Side-chain swaps in a nanobody against ribosomal protein uS17

The target was small ribosomal subunit protein uS17 from Candidatus Dojkabacteria.

Target sequence: MADKKTENKRTPKQLQGTVVSTGMQNTIVVRVEQKYAHPFYGKIIKTHKKYLAHCEDDKVVNGDTVIIEEGKPVSARKTFYFVSKVETRGN

Starting nanobody, numbered sequentially: QVQLVESGGALVQPGGSLRLSCAASGFTDEIILERWYRQAPGKEREWVAGMIVVADYPSYEDSVKGRFTISRDDARNTVYLQMNSLKPEDTAVYYCNVESDGNYWGQGTQVTVSS

Modelled complex:
Amino acid sequence: MADKKTENKRTPKQLQGTVVSTGMQNTIVVRVEQKYAHPFYGKIIKTHKKYLAHCEDDKVVNGDTVIIEEGKPVSARKTFYFVSKVETRGN
Amino acid sequence: QVQLVESGGALVQPGGSLRLSCAASGFTDEIILERWYRQAPGKEREWVAGMIVVADYPSYEDSVKGRFTISRDDARNTVYLQMNSLKPEDTAVYYCNVESDGNYWGQGTQVTVSS
Repeated sequence: MADKKTENKRTPKQLQGTVVSTGMQNTIVVRVEQKYAHPFYGKIIKTHKKYLAHCEDDKVVNGDTVIIEEGKPVSARKTFYFVSKVETRGN
Repeated sequence: QVQLVESGGALVQPGGSLRLSCAASGFTDEIILERWYRQAPGKEREWVAGMIVVADYPSYEDSVKGRFTISRDDARNTVYLQMNSLKPEDTAVYYCNVESDGNYWGQGTQVTVSS
């Protein structure tokens, strides 16, 4: 036993975004908005990035807000996993 | 107006090759998926291959893996299906499908693999 057994406690990177495609088997495409201030002018700049996430939940549909989490690559370009839908709180 | 124009279907011998093309025009929204489906006589339409365009991520139905390759030409907004080692069971009408702000279909191109 050369290596110390340590549980991994770090929190994997999580992103929140909107599902824009569920049309490929076991995969969702999630659009994540990024905002930052222009370093020179201070104007808010919005950008978007699309991520592939592994998702075996067939109840996820386009328009859902979801949480995805970085993990082991499923394939060369699919390193995120579906975690959950973000639920709208009712009254 | 959105248009999808498929071409390249033909009659070929078993073991032969074909390249199908699907030229897309008139899209104002980002294209998210490009997919190929096929429908053989007396069978339901089945998914064959797809491309998640923004990630350059291809995937394939098991029976065509290693024989078919999906690719795209961004300059011409065209997706291709290179079909190698064709078998009689590949005989079908092949349909192009594009997902953008909705789902769009071509009219299909006939592929016949026969001696």

Nothing was measured at the bench; all structures and effects on binding are computed predictions.

Round 1. Glu30Asp/Glu34Asp, in the nanobody's CDR1, lowered predicted affinity. Glu30 had rested against target Lys50 and formed a salt bridge with it, while Glu34 had no stable contact. Both swaps kept the charge but shortened its reach. The variant could not be placed reliably on the target, leaving the cause open.

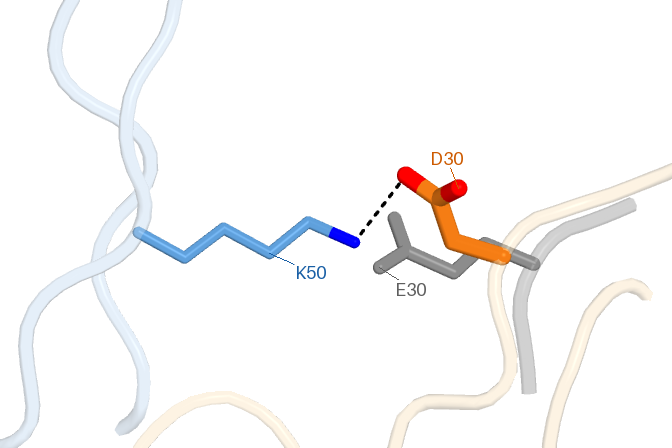
Glu30Asp beside target Lys50, with the old side chain gray, the new one orange and target residues blue. Each close-up shows one of several predicted models, with close polar atoms joined by dashes; a bond that most other predictions lack is treated as absent in the text.

Round 2. With Tyr57Arg/Glu99Gln, predicted affinity fell. Tyr57 in CDR2 had lain against target Leu52, Ser75 and Lys78, and Glu99 in CDR3 had hydrogen-bonded to target Ser21. The new binding geometry was uncertain, but arginine may suit the lysine's neighborhood poorly, and glutamine removed a charged hydrogen-bond acceptor.

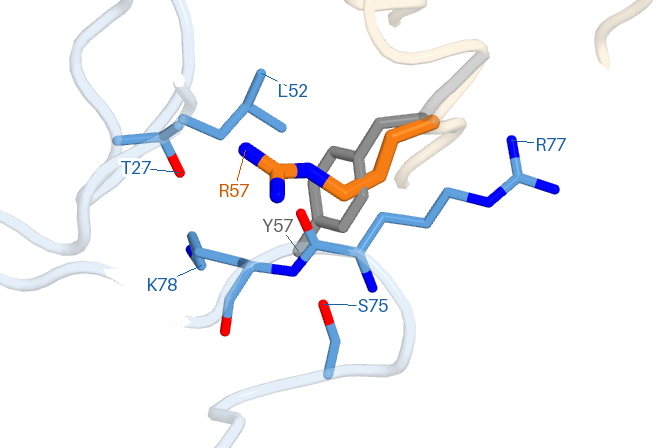
Tyr57Arg, overlaid on the earlier design's pose, with target Leu52, Ser75, Arg77 and Lys78.

Round 3. Leu33Ile/Asp56Val reduced predicted affinity. Leu33 in CDR1 had covered target Gly23 and Met24, and Asp56 in CDR2 had made a salt bridge and a backbone hydrogen bond with target Arg77. No dependable pose emerged. Valine cannot form that salt bridge, though isoleucine's different branching could also have mattered.

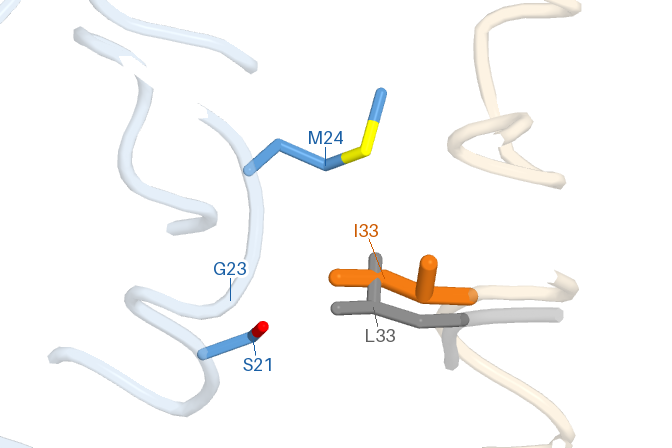
Leu33Ile near target Ser21, Gly23 and Met24.

Round 4. Predicted affinity fell with Val54Glu/Tyr57Trp, both in CDR2. Val54 had touched target Lys50, but offering that lysine an acid brought no net benefit alongside the larger ring at 57. With the pose unresolved, a poorly accommodated charge and crowding near target Leu52 both remained possible.

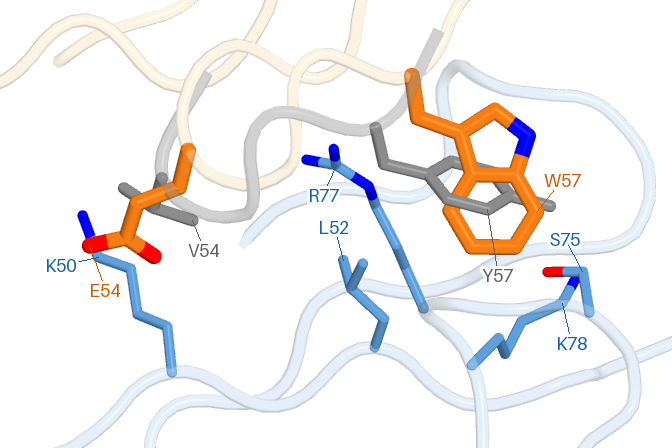
Val54Glu/Tyr57Trp with target Lys50, Leu52, Ser75, Arg77 and Lys78.

Round 5. Leu33Val/Glu34Asp lowered predicted affinity. The complex was too uncertain to assign contacts, although valine may be too short to cover target Gly23 and Met24 as leucine had. Glu34Asp had also featured in round 1, making it a suspect as well.

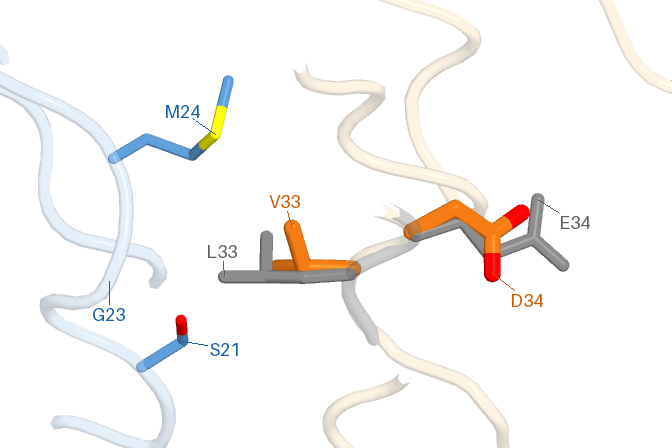
Leu33Val/Glu34Asp, overlaid on the earlier design's pose, with target Ser21, Gly23 and Met24.

Round 6. Ser59Arg/Asp101Tyr raised predicted affinity, and the variant became the current lead. Ser59 in CDR2 had only grazed target Met24. The longer arginine lay against it and hydrogen-bonded to target Thr27 and the Gln25 backbone, despite approaching the like-charged Lys78. In CDR3, Asp101 had lacked a lasting contact, whereas tyrosine met the hydrophobic target Val20. Either swap could have supplied the gain.

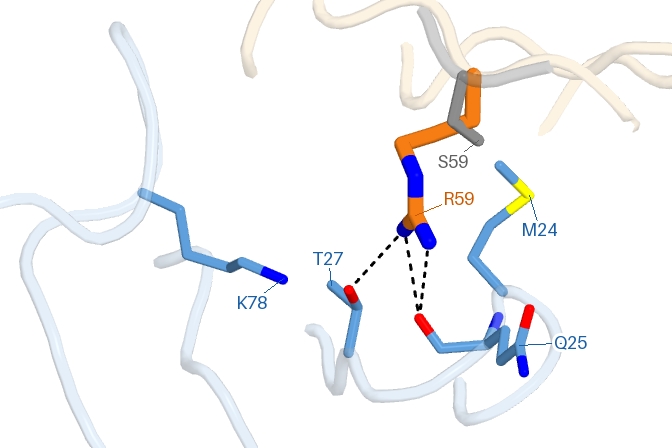
Ser59Arg with target Met24, Gln25, Thr27 and Lys78.

Round 7. Tyr57Ile/Glu99Asp caused a large fall in predicted affinity. In the current lead, Tyr57 touched target Leu52, Ser75 and Arg77 and hydrogen-bonded to Ser75, while Glu99 bonded to target Ser21. The variant had no trustworthy placement. Isoleucine lacks the ring and hydroxyl, and aspartate may have fallen short of the serine.

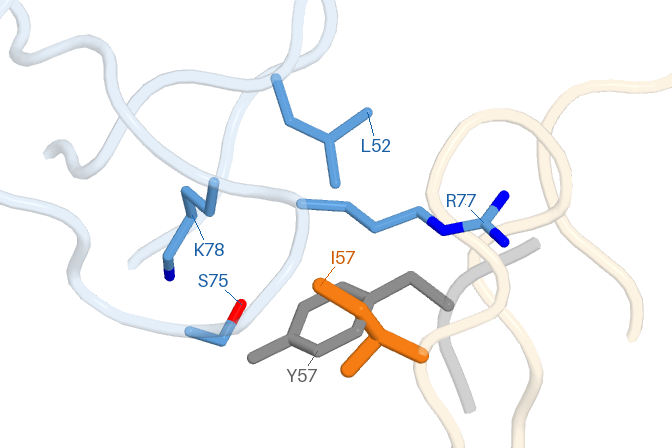
Tyr57Ile with target Leu52, Ser75, Arg77 and Lys78.

Round 8. Ala55Phe/Tyr101Arg left predicted affinity about unchanged, and the current lead stayed. In CDR2, Phe55 kept alanine's backbone hydrogen bond to target Arg77 but shifted its packing from that residue to target Lys50, Tyr51 and Leu52. Arg101 gave up target Val20, and nanobody Arg35, Ile52 and Tyr57 also lost packing. Gains and losses may have cancelled.

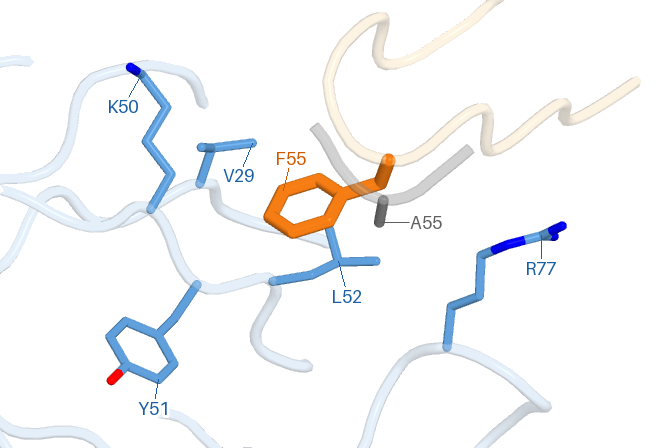
Ala55Phe with target Val29, Lys50, Tyr51, Leu52 and Arg77.

Round 9. Predicted affinity fell steeply with Arg35Lys/Gly50Pro. Arg35 in CDR1 had hydrogen-bonded to the backbone of target Gly23 and leaned on Met24, which Gly50 in CDR2 only brushed. The new arrangement was unclear. Lysine might not reproduce arginine's bond, and proline could have distorted the nanobody's backbone.

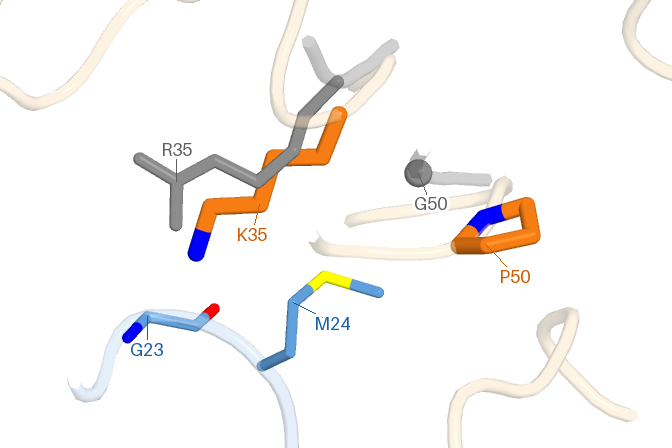
Arg35Lys/Gly50Pro, overlaid on the earlier design's pose, with target Gly23 and Met24.

Round 10. Val54Phe/Asp56Glu produced a large rise in predicted affinity and became the current lead. Where valine had reached only target Lys50, phenylalanine spread across Val29, Lys50, Tyr51 and Leu52. Position 56 had little contact with target Arg77 before or after, so the ring on this largely hydrophobic patch was the likelier, though unproven, cause. Elsewhere, nanobody Ile52 gained target Val29, Glu99 bonded to target Asn62, and Tyr57 exchanged target Ser75 for Met24, which nanobody Arg35 no longer touched.

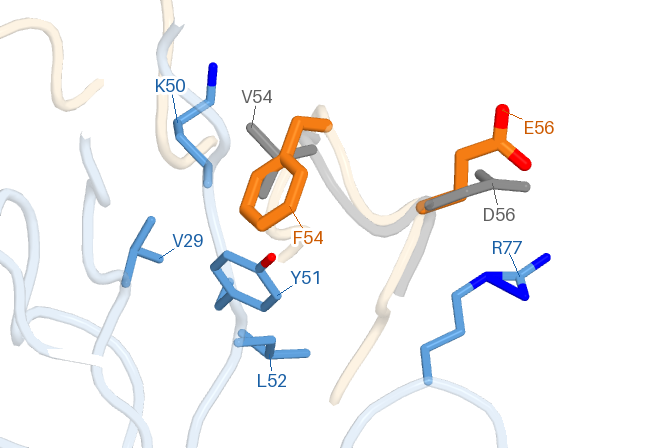
Val54Phe/Asp56Glu with target Val29, Lys50, Tyr51, Leu52 and Arg77.

Round 11. Leu33Lys/Ile52Thr sharply lowered predicted affinity. Leu33 had sat against target Gly23, and Ile52 in CDR2 against target Met24, Thr27, Val29 and Leu52. No reliable complex was obtained, but charged or polar replacements plausibly weakened this hydrophobic packing.

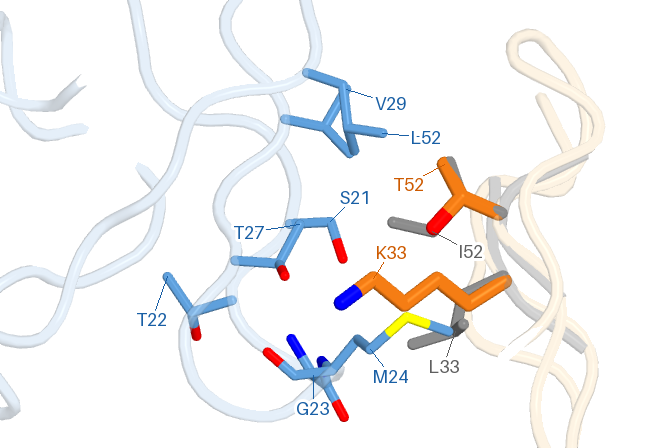
Leu33Lys/Ile52Thr, overlaid on the earlier design's pose, with target Gly23, Met24, Thr27, Val29 and Leu52.

Round 12. With Ala55Lys/Tyr101Gly, predicted affinity fell. Lys55 touched target Leu52 but lost the backbone hydrogen bond to Arg77, perhaps through charge repulsion. Target Val20 lost contact with both position 101 and nanobody Ile32. New packing between Tyr57 and target Arg77 apparently did not compensate.

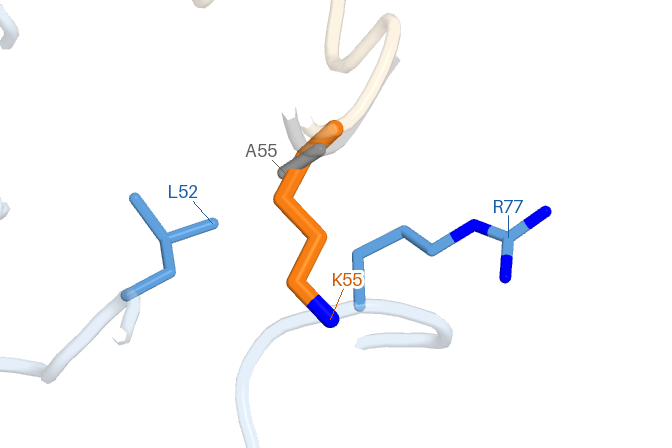
Ala55Lys with target Leu52 and Arg77.

Round 13. Ile32Phe/Tyr57Met brought a large fall in predicted affinity. In CDR1, Phe32 kept isoleucine's contact with target Val20 but traded Val29 for Lys50. Met57 kept target Leu52 but traded Met24 for Arg77. Nanobody Arg35 and Trp47 picked up target Met24, yet Ile52 lost target Val29 and Tyr101 lost target Val20. Poorer coverage of these valines may explain the fall.

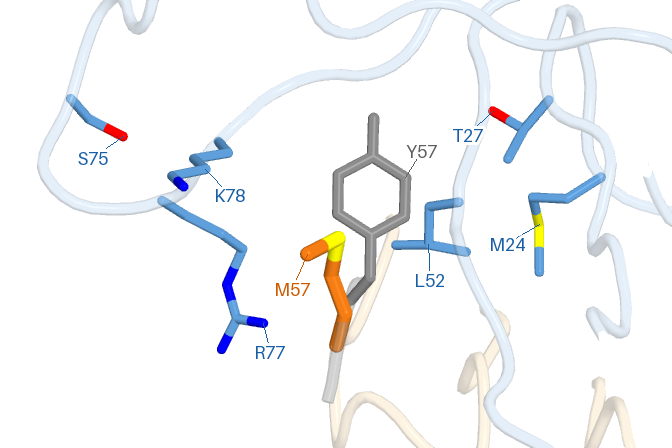
Tyr57Met with target Met24, Leu52, Ser75, Arg77 and Lys78.

Round 14. Predicted affinity dropped heavily with Ile32Leu/Phe54Glu, and the pose could not be established. Ile32 had covered target Val20 and Val29, and leucine changed only its shape. Glutamate at 54, also present in round 4, was the stronger suspect because it replaced the ring over target Val29, Tyr51 and Leu52 with a charge.

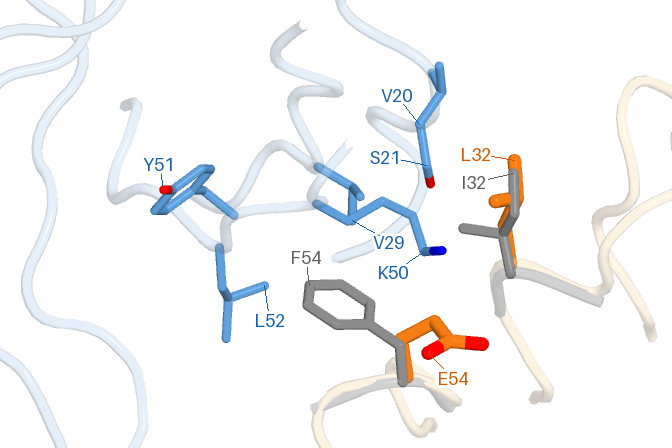
Ile32Leu/Phe54Glu, overlaid on the earlier design's pose, with target Val20, Val29, Lys50, Tyr51 and Leu52.

Round 15. Leu33Met/Gly50Phe greatly reduced predicted affinity. Leu33 had contacted target Gly23, and Gly50 had lightly touched target Met24. The variant's position remained doubtful. Together with round 9, this suggested little room for a side chain at nanobody position 50, although methionine may have contributed.

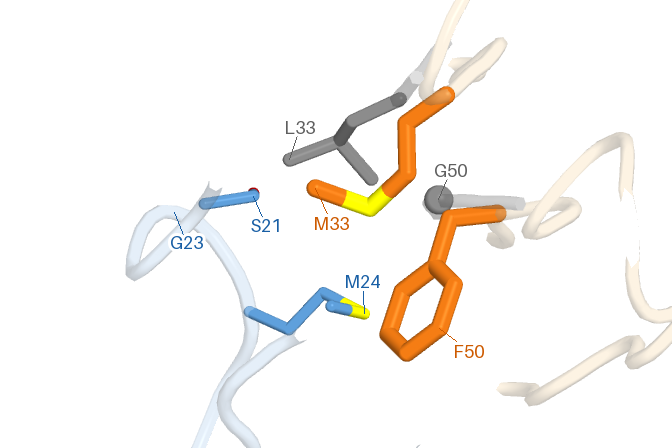
Leu33Met/Gly50Phe near target Ser21, Gly23 and Met24.

Round 16. Glu30Asp/Pro58Ile raised predicted affinity, giving a new current lead. Asp30 kept the salt bridge to target Lys50 without glutamate's packing. Neither residue at CDR2 position 58 held a steady contact, but neighboring Tyr57 gained target Arg77, possibly because removing proline relaxed the loop. The contacts did not clearly explain the rise. Glu30Asp had accompanied a fall in round 1, so its partner swap or background evidently mattered.

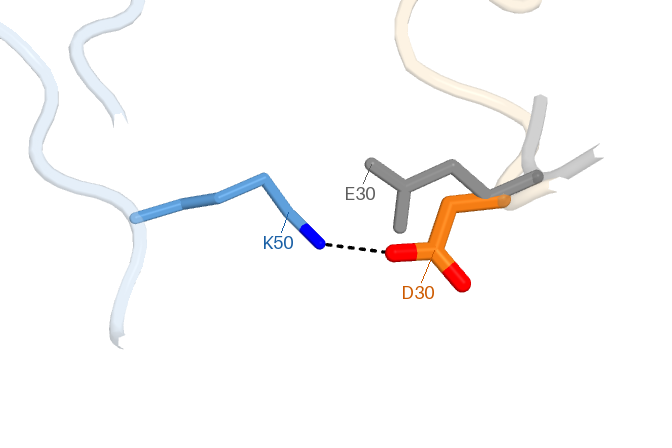
Glu30Asp beside target Lys50.

Round 17. Arg35Tyr/Ala55Ser led to a large fall in predicted affinity. Tyr35 retained the hydrogen bond to the target Gly23 backbone and added packing there, while Ser55 retained the backbone bond to target Arg77. Nanobody Leu33 gained target Met24, and Glu56 gained a backbone bond to target Arg77. These contacts did not account for the loss.

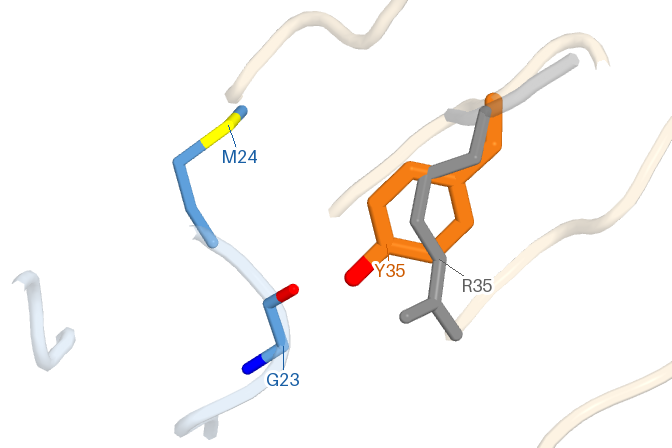
Arg35Tyr with target Gly23 and Met24.

Round 18. Ile52Thr/Tyr101Asn sharply reduced predicted affinity. Ile52 had nestled against target Met24, Val29 and Leu52, whereas threonine only skimmed the latter two. Asn101 lost target Val20. Nanobody Leu33 and Tyr57 gained target Met24 and Thr27, respectively, but this apparently could not replace the lost hydrophobic packing.

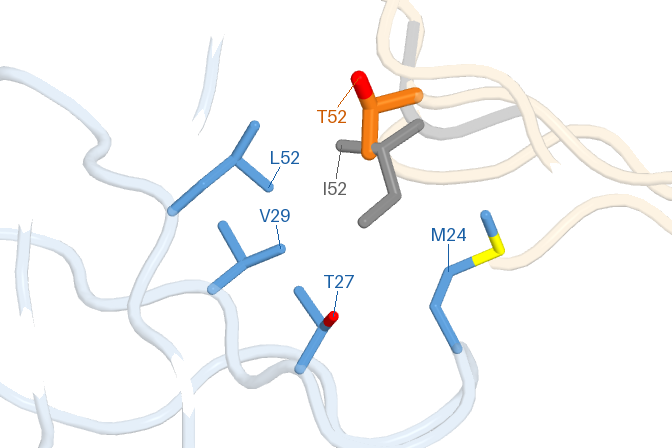
Ile52Thr with target Met24, Thr27, Val29 and Leu52.

The best design came from round 16 and carried Glu30Asp/Val54Phe/Asp56Glu/Pro58Ile/Ser59Arg/Asp101Tyr. Its predicted affinity was far above that of the starting nanobody, and its interface was modelled with moderate confidence.

Final nanobody: QVQLVESGGALVQPGGSLRLSCAASGFTDDIILERWYRQAPGKEREWVAGMIVFAEYIRYEDSVKGRFTISRDDARNTVYLQMNSLKPEDTAVYYCNVESYGNYWGQGTQVTVSS

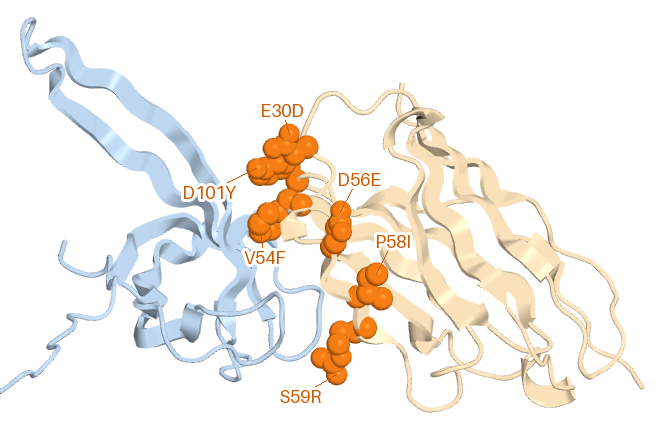
The final complex, with the target pale blue, the nanobody pale orange and side chains that differ from the start as orange spheres.

Because swaps were always paired, preferences at single positions remain inferences. The predictions favored hydrophobic coverage of the target's strands: nanobody Ile32 on target Val20 and Val29, Ile52 on target Met24, Val29 and Leu52, an aromatic Phe54 across target Val29 and Lys50 to Leu52, and Tyr101 on target Val20. Nanobody Tyr57 spanned target Met24, Leu52, Arg77 and Lys78 and hydrogen-bonded to the last, while Leu33 covered target Gly23 and Arg59 lay along target Met24.

Around this packing, the predictions favored acids at nanobody positions 30 and 56 for salt bridges to target Lys50 and Arg77, and Glu99 for hydrogen bonds to target Ser21 and Asn62. Nanobody Arg35 bonded to the target Gly23 backbone, and Ala55 used its own backbone to bond to target Arg77. On the nanobody, the predictions argued against threonine at 52, glutamate at 54, lysine or serine at 55, aspartate at 34, and the replacements tried for Ile32, Leu33, Arg35, Gly50, Tyr57 and Glu99.